# Reading a minibinder interface on a YwqK family antitoxin

Target, a YwqK family antitoxin from Nocardioidaceae: MTEPRLVPDSELDFDEDLVFTDGGKPFTGVAFEESAIRGRSEVTYRDGLQDGPARDWYPSGVLKGESWHVQGVPHGPAREYDESGKLREEATYSHGVRVLLRVLDDEGRIVREERIDPNGEAAQVLNRMRREYEWDEPTDR

Starting binder, 64 residues: SEEQMLADLAYLFYKAERSEDGVSVREIKEMARIVKEAYDEGVITKEQYDEYRSLIRELKKKNQ

The predicted pose of the binder on its target:
Amino acid sequence: MTEPRLVPDSELDFDEDLVFTDGGKPFTGVAFEESAIRGRSEVTYRDGLQDGPARDWYPSGVLKGESWHVQGVPHGPAREYDESGKLREEATYSHGVRVLLRVLDDEGRIVREERIDPNGEAAQVLNRMRREYEWDEPTDR
Amino acid sequence: SEEQMLADLAYLFYKAERSEDGVSVREIKEMARIVKEAYDEGVITKEQYDEYRSLIRELKKKNQ
Repeated sequence: MTEPRLVPDSELDFDEDLVFTDGGKPFTGVAFEESAIRGRSEVTYRDGLQDGPARDWYPSGVLKGESWHVQGVPHGPAREYDESGKLREEATYSHGVRVLLRVLDDEGRIVREERIDPNGEAAQVLNRMRREYEWDEPTDR
Repeated sequence: SEEQMLADLAYLFYKAERSEDGVSVREIKEMARIVKEAYDEGVITKEQYDEYRSLIRELKKKNQ
């Protein structure tokens, strides 16, 4: 197994289908950016689609956000942090559908929680996607 | 839903254009994902899709 390619995002382009490429070939690896203004960003790809983690950091180096994708589709946790490093928002995606959202205050208390309605349209989309893509279901933290 | 996708697209690009500090690579990739999904589902036309692709390319270049 070769080490993952770590390349500047400026090296990537994309094709007509928004598949990300390096030298005209679908990219597999990690694309990154370092900016004094925006901080660091990393996105993991397989065959030109997001697959694995994506992370942002504040310029201070504190984690700003993270999310997971499989085959270009959100699947797994998505978390947002403030500049002091406190979790402010946490979502769970399954097969591209947000099944859980939690919003937290400065003291770490959940002040808003939304769960997918099992009888709603989003649940119908989720069930169709589950039949097509048999990925392991994510769990809440 | 079709209306939610259009609203998400409009909001994301509106935020990106107004951002003084630019848009992170992670955010740009999420915008690209939503544009592709909207086009594949027939929510936007090919002309709109091509325009969004051009805007995404410009956002990437602006960060460089």

The site on the target is built mostly from strands and loops. Its hydrophobic Phe14, Leu18 and Phe20 lie among acidic residues, including Asp9, Asp13 and Asp17. The target also presents a strand surface around Asp56 and a loop carrying Ile37 and Arg38. The binder meets these mainly with helix 2, the loop before it, and helix 3.

All structures and outcomes here come from computer prediction, with no laboratory measurement behind them. Each mutant carries one swap in the binder and is compared with the baseline, the best design so far.

## 1. Arg26Gln

What happens when Arg26, on binder helix 2, becomes a shorter, neutral glutamine?

Prediction: The calculation disfavors the swap. Arginine lies across target residues Ala54 to Asp56, Gly65 and Glu66, forming salt bridges with the target's Asp56 and Glu80 and hydrogen bonds with its Ser41 and Ser67. Glutamine keeps only the packing against Asp56, so it probably covers too little of this surface.

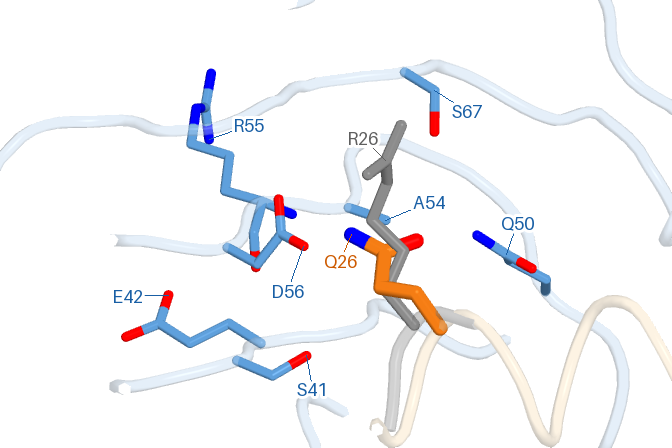
Arg26Gln, with the old side chain gray, the new one orange, and target residues including Ala54, Asp56 and Ser67 blue. Throughout, dashed lines are the polar contacts of just the one model drawn; the text goes by what most predictions agree on, which may be fewer bonds.

## 2. Asp8Glu

Does it matter if Asp8, on binder helix 1, lengthens to glutamate?

Prediction: Computed stability is about the same, and the baseline stays. Neither acid makes lasting contact with the target, and the charge is preserved.

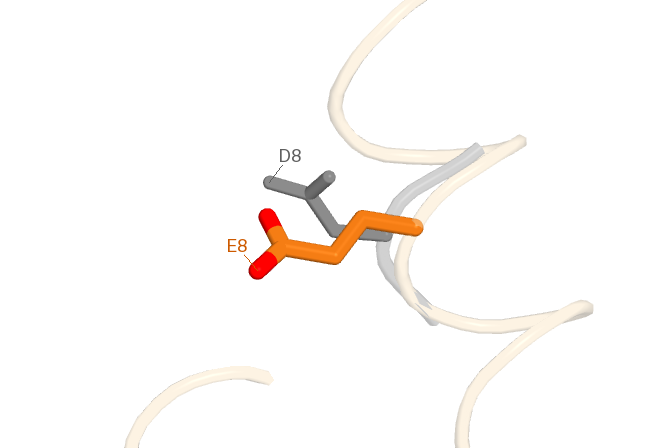
Asp8Glu, with no target residue near enough to show.

## 3. Asp21Tyr

How does an aromatic tyrosine fare in place of the binder's loop residue Asp21?

Prediction: It is predicted to destabilize the complex. Aspartate rests against target Ile37 and makes a backbone hydrogen bond to target Arg38. Tyrosine keeps the first contact but loses the second, and binder Arg26 loses its hydrogen bonds to target Ser41 and Ser67. The disturbance may therefore spread from the loop into helix 2.

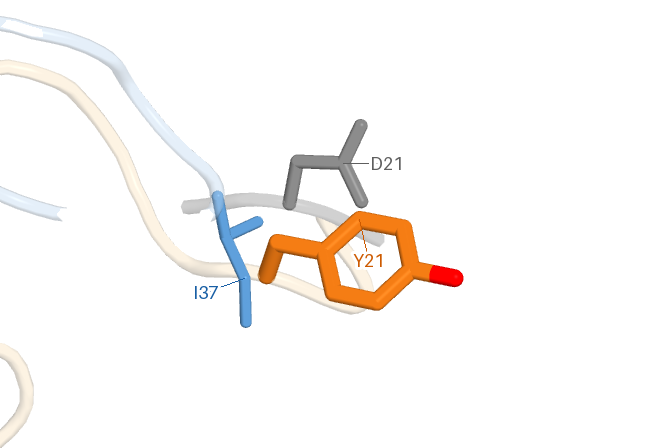
Asp21Tyr beside target Ile37.

## 4. Ala32Ile

What follows from enlarging Ala32, on binder helix 2, to isoleucine?

Prediction: This mutant is disfavored by the calculation. Both side chains touch target Leu18 and Phe20, so the extra carbons find no new partner. Although helix 3 gains contacts with target Phe14, binder Ser24 and Arg26 lose some of theirs. A branched side chain may shift a helix that alanine lets sit close.

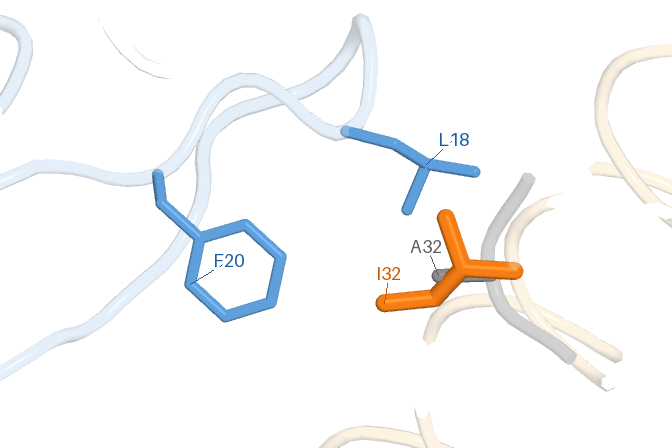
Ala32Ile with target Leu18 and Phe20.

## 5. Arg26Tyr

What if binder Arg26 trades its charged side chain for a tyrosine ring?

Prediction: The calculation has no clear preference, so arginine stays. Tyrosine covers the same target residues, Ala54 to Asp56, Gly65 and Glu66, and still hydrogen-bonds to target Ser67. The salt bridges disappear, while binder Val25 gains a backbone hydrogen bond to target Glu33. Set beside glutamine, this suggests that broad coverage matters more here than charge.

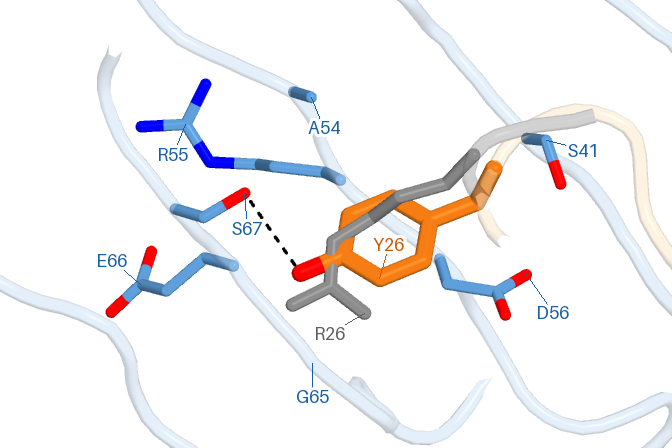
Arg26Tyr with target residues including Ala54, Asp56, Glu66 and Ser67.

## 6. Asp21Met

How does the binder loop respond when Asp21 becomes a flexible, nonpolar methionine?

Prediction: The swap is expected to destabilize the complex. Methionine retains both the packing against target Ile37 and the backbone bond to target Arg38, so the contacts do not explain the result. Aspartate's negative charge may be useful near that arginine.

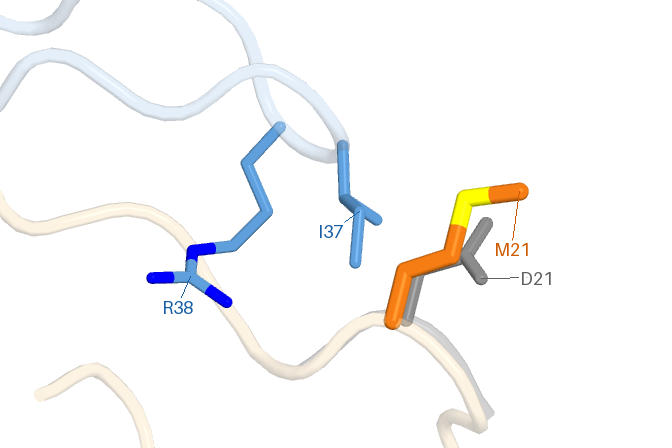
Asp21Met beside target Ile37 and Arg38.

## 7. Asp21Pro

And if proline, which restricts the backbone, replaces binder Asp21?

Prediction: Proline is disfavored by the calculation too. It preserves aspartate's contacts and even adds packing against target Arg38. Three very different replacements all fall short, which points to something they all remove, perhaps the charge or aspartate's ability to shape a loop.

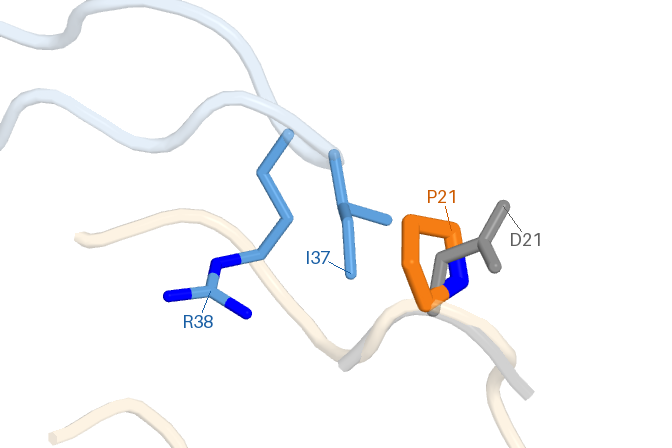
Asp21Pro with target Ile37 and Arg38.

## 8. Arg53Leu

What is the effect of turning Arg53, on binder helix 3, into leucine?

Prediction: The modelled complex is destabilized. Leucine keeps arginine's contacts with target Glu16 and Leu18 and adds target Phe14. Farther away, binder Arg26 loses hydrogen bonds and binder Lys29 leaves target Val43. The local gain may be outweighed by these losses, or by removing a positive charge beside an acidic stretch.

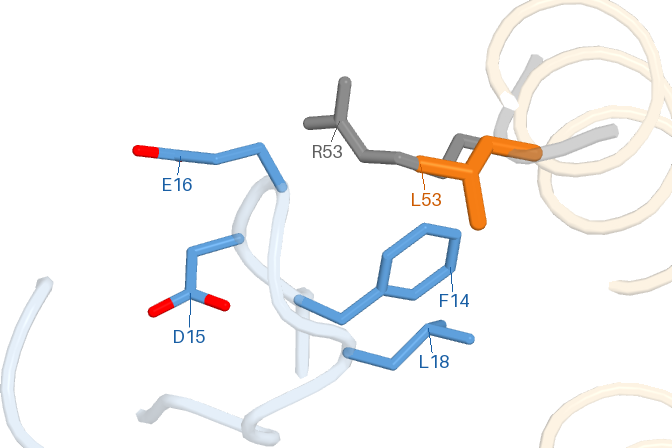
Arg53Leu among target Phe14, Asp15, Glu16 and Leu18.

## 9. Lys36Ser

Where does shortening Lys36, on binder helix 2, to serine leave the design?

Prediction: The calculation strongly disfavors it. Lysine lies against target Asp17 and forms a salt bridge with it, whereas serine only grazes target Leu18. Losing both reach and positive charge at this acidic loop is the likely cause.

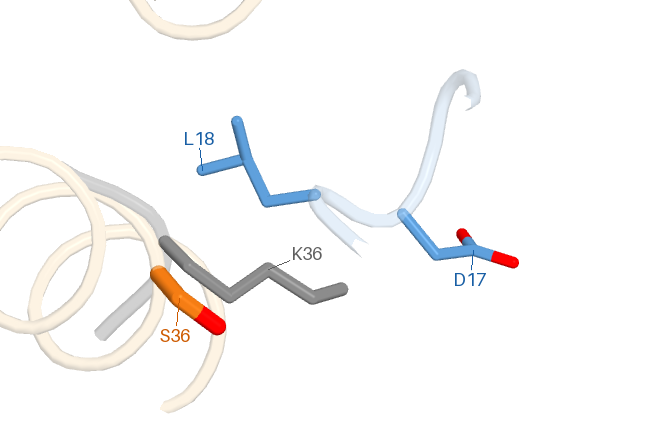
Lys36Ser near target Asp17 and Leu18.

## 10. Val35Phe

How does phenylalanine compare with Val35 on binder helix 2?

Prediction: It is predicted to destabilize the complex. Valine sits against target Leu18, but the larger ring hardly meets it. As at binder position 32, a compact side chain seems to fit this hydrophobic patch better than a bulkier one.

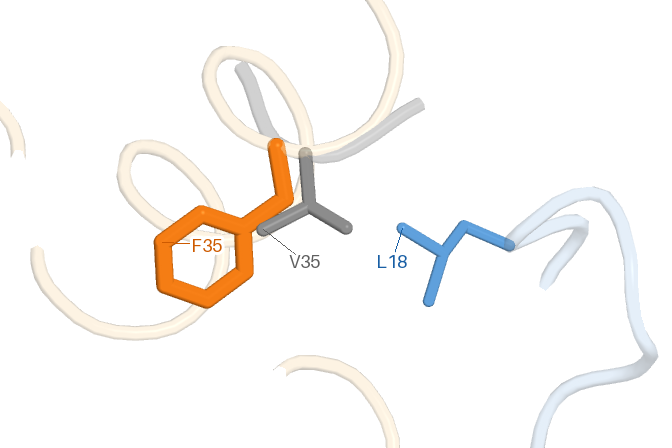
Val35Phe beside target Leu18.

## 11. Leu55Lys

What happens when Leu55, on binder helix 3, becomes a charged lysine?

Prediction: The swap is predicted to stabilize the complex, and this mutant becomes the baseline. Neither residue has a steady target contact, though binder Arg26 gains a hydrogen bond to the backbone of target Glu66. Lysine might suit an exposed position or complement the acidic target from a distance, but the contacts offer no direct explanation.

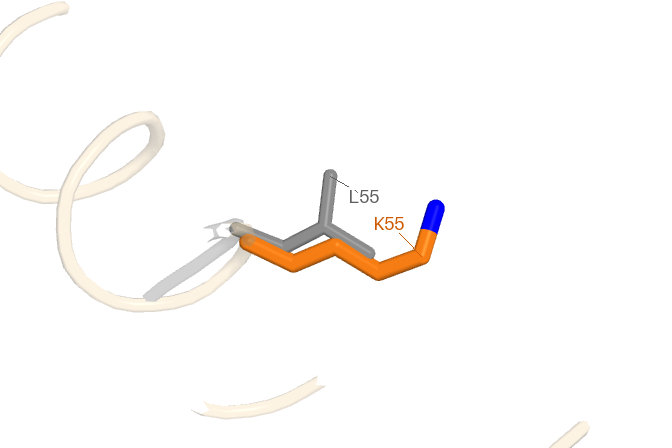
Leu55Lys, with no target residue close enough to appear.

## 12. Gly22Tyr

With Lys55 in place, what does tyrosine do at the binder's loop residue Gly22?

Prediction: It is predicted to destabilize the complex severely. Tyrosine packs against target Arg38, which glycine only brushes, but neighboring binder Asp21 loses its hold on target Ile37 and Arg38. Glycine allows backbone shapes that other residues resist, and this loop may need one of them.

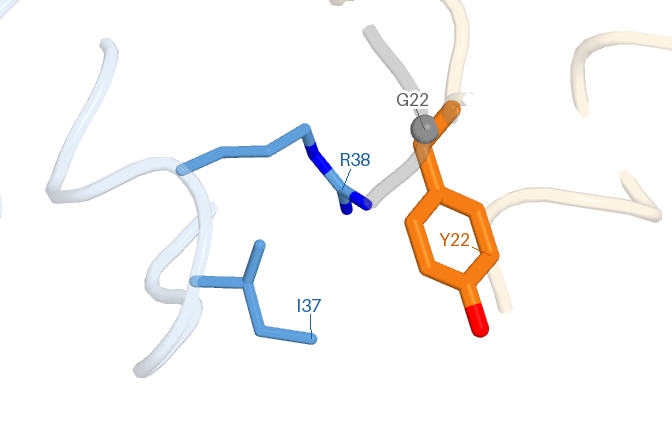
Gly22Tyr near target Ile37 and Arg38.

## 13. Val25Ala

What comes of trimming Val25, early in binder helix 2, to alanine?

Prediction: The computed effect is neutral, and valine remains. Alanine still touches target Asp9 and Glu33 and adds a backbone hydrogen bond to the latter. Binder Glu27 gains a salt bridge to target Lys64 but also approaches the like-charged target Asp56, changes that may offset each other.

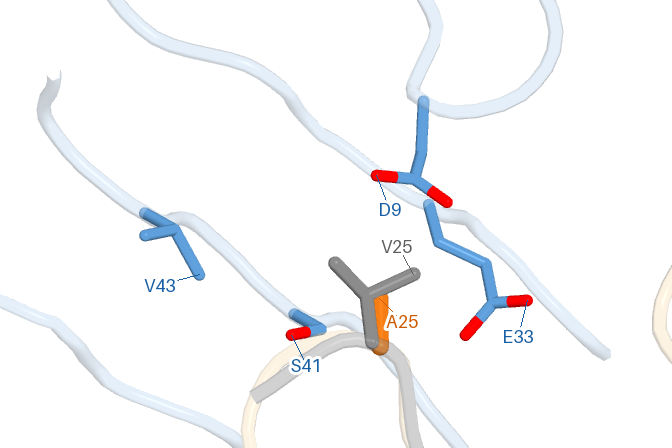
Val25Ala with target Asp9, Glu33, Ser41 and Val43.

## 14. Lys29Ala

How does the design respond when Lys29, on binder helix 2, is cut back to alanine?

Prediction: The calculation favors the swap, which joins Lys55 in the baseline. Lysine forms a salt bridge with target Asp9, touches target Phe20, Val43 and Tyr45, and hydrogen-bonds to that tyrosine. Alanine touches just target Val43 and Gln50, while new hydrogen bonds involving backbone atoms link binder Val25 to target Ser41 and binder Arg57 to target Phe14. Perhaps the small residue lets the helices settle, or avoids the cost of partly burying a charge.

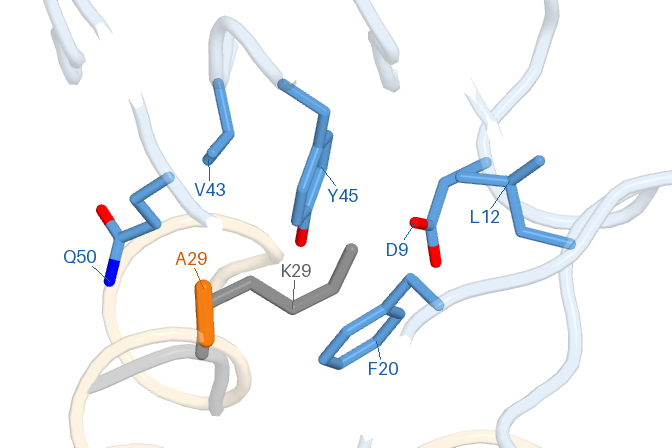
Lys29Ala among target residues including Asp9, Phe20, Val43, Tyr45 and Gln50.

## 15. Arg33Tyr

On the Lys29Ala/Leu55Lys baseline, what if Arg33 of binder helix 2 becomes tyrosine?

Prediction: Modelled stability hardly moves, so the swap is not kept. The ring retains arginine's contact with target Pro74 and adds target Gly72, while binder Glu41 gains a salt bridge to target Arg128. Extra contacts need not add up to a better design.

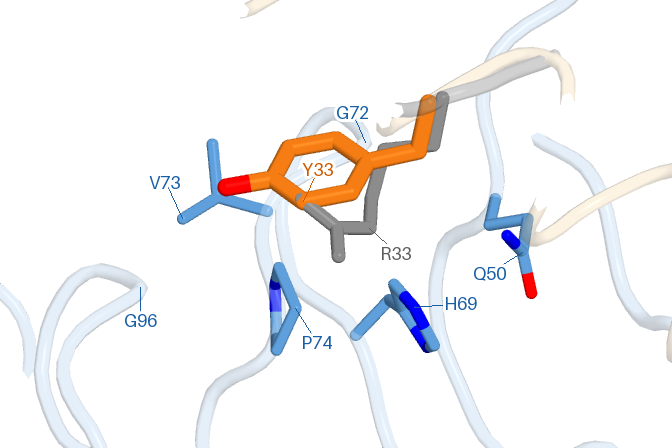
Arg33Tyr near target residues including His69, Gly72 and Pro74.

## 16. Lys60Arg

Does arginine behave differently from Lys60 on binder helix 3?

Prediction: The two come out about level in the calculation, and lysine stays. Both form a salt bridge with target Asp9 and hydrogen bonds to the backbone of target Asp9 and Leu12, although arginine loses the packing against Leu12. Either long, positive side chain appears to serve.

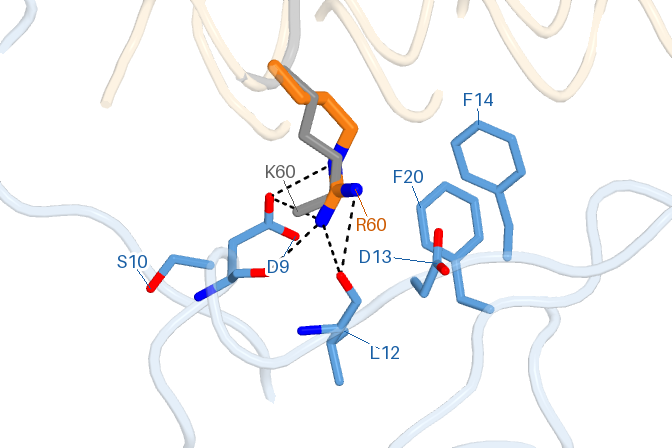
Lys60Arg with target residues including Asp9, Leu12 and Phe14.

## 17. Tyr49Phe

What happens when Tyr49, on binder helix 3, sheds its hydroxyl to become phenylalanine?

Prediction: No clear change in stability is computed, leaving the baseline as it is. The hydrogen bond to the backbone of target Glu16 goes, but the ring stays against target Leu18 and now meets target Asp17. Binder Lys36 also exchanges its packing on Asp17 for a bond to that residue's backbone. The hydroxyl seems dispensable.

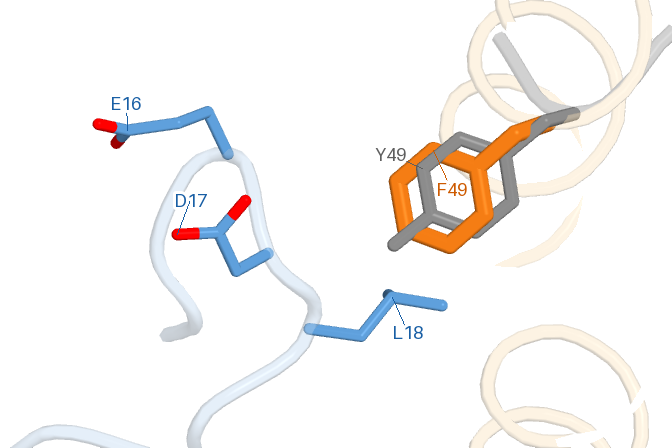
Tyr49Phe beside target Glu16, Asp17 and Leu18.

## 18. Arg57Lys

How does lysine perform in place of Arg57 on binder helix 3?

Prediction: It is neither favored nor disfavored by the calculation, so arginine is retained. Lysine preserves the salt bridge to target Asp13 and the contact with target Phe14, which probably matter more than the lost hydrogen bond to Phe14's backbone. Binder Lys36 stops packing against target Asp17 without evident cost.

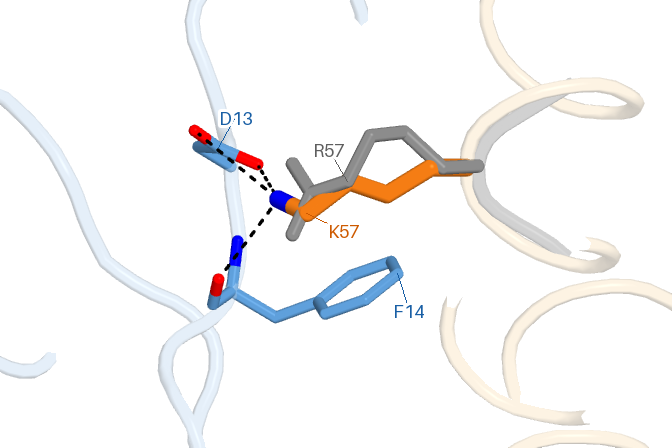
Arg57Lys with target Asp13 and Phe14.

## 19. Asn63Ser

What does a smaller serine do at Asn63, near the binder's C terminus?

Prediction: The complex is predicted to be about as stable as before, and the baseline holds. Serine gives up asparagine's packing against target Arg38 but keeps the backbone hydrogen bond. Binder Val23 gains its own backbone bond to that arginine, possibly compensating.

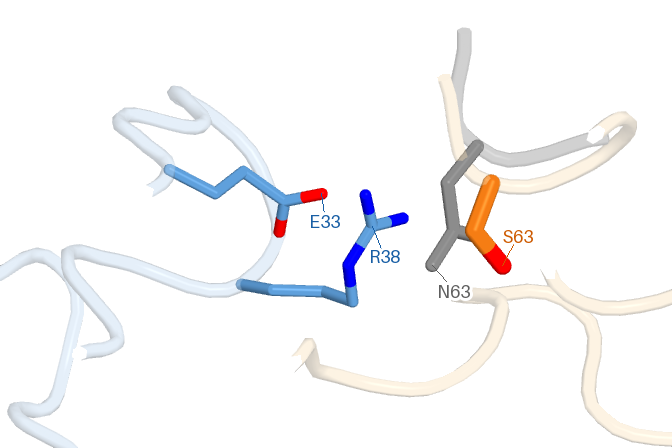
Asn63Ser near target Glu33 and Arg38.

## What this target wants from a binder

The best design is Lys29Ala/Leu55Lys, which the calculation favors over the start and models with a confident interface.

Final sequence: SEEQMLADLAYLFYKAERSEDGVSVREIAEMARIVKEAYDEGVITKEQYDEYRSKIRELKKKNQ

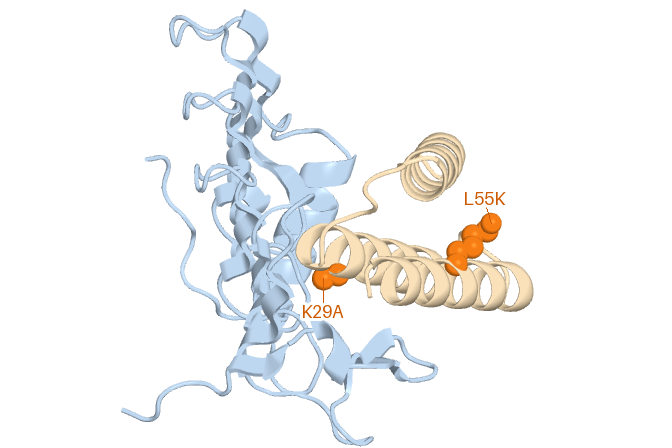
The final complex, with the target pale blue, the binder pale orange, and the changed side chains Ala29 and Lys55 as orange spheres.

On binder helix 2, the predictions favor a large side chain at position 26 to cover the strands around target Asp56: arginine or tyrosine serves, while glutamine falls short. They prefer alanine to lysine at binder position 29, and compact Ala32 and Val35 against target Leu18. Binder position 36 does far better with long, positive lysine than with serine near target Asp17, although their salt bridge is absent from the final model.

On binder helix 3, the predictions accept either aromatic tried at 49, and either lysine or arginine at 57 and 60, opposite target Asp13 and Asp9. They prefer a positive residue to leucine at binder positions 53 and 55, even though 55 has no steady contact with the target.

In the binder loop facing target Ile37 and Arg38, they favor keeping Asp21 and Gly22. The binder swaps they most discourage are tyrosine at 22 and serine at 36, and extra hydrophobic bulk at 32 or 35 is also expected to destabilize the complex.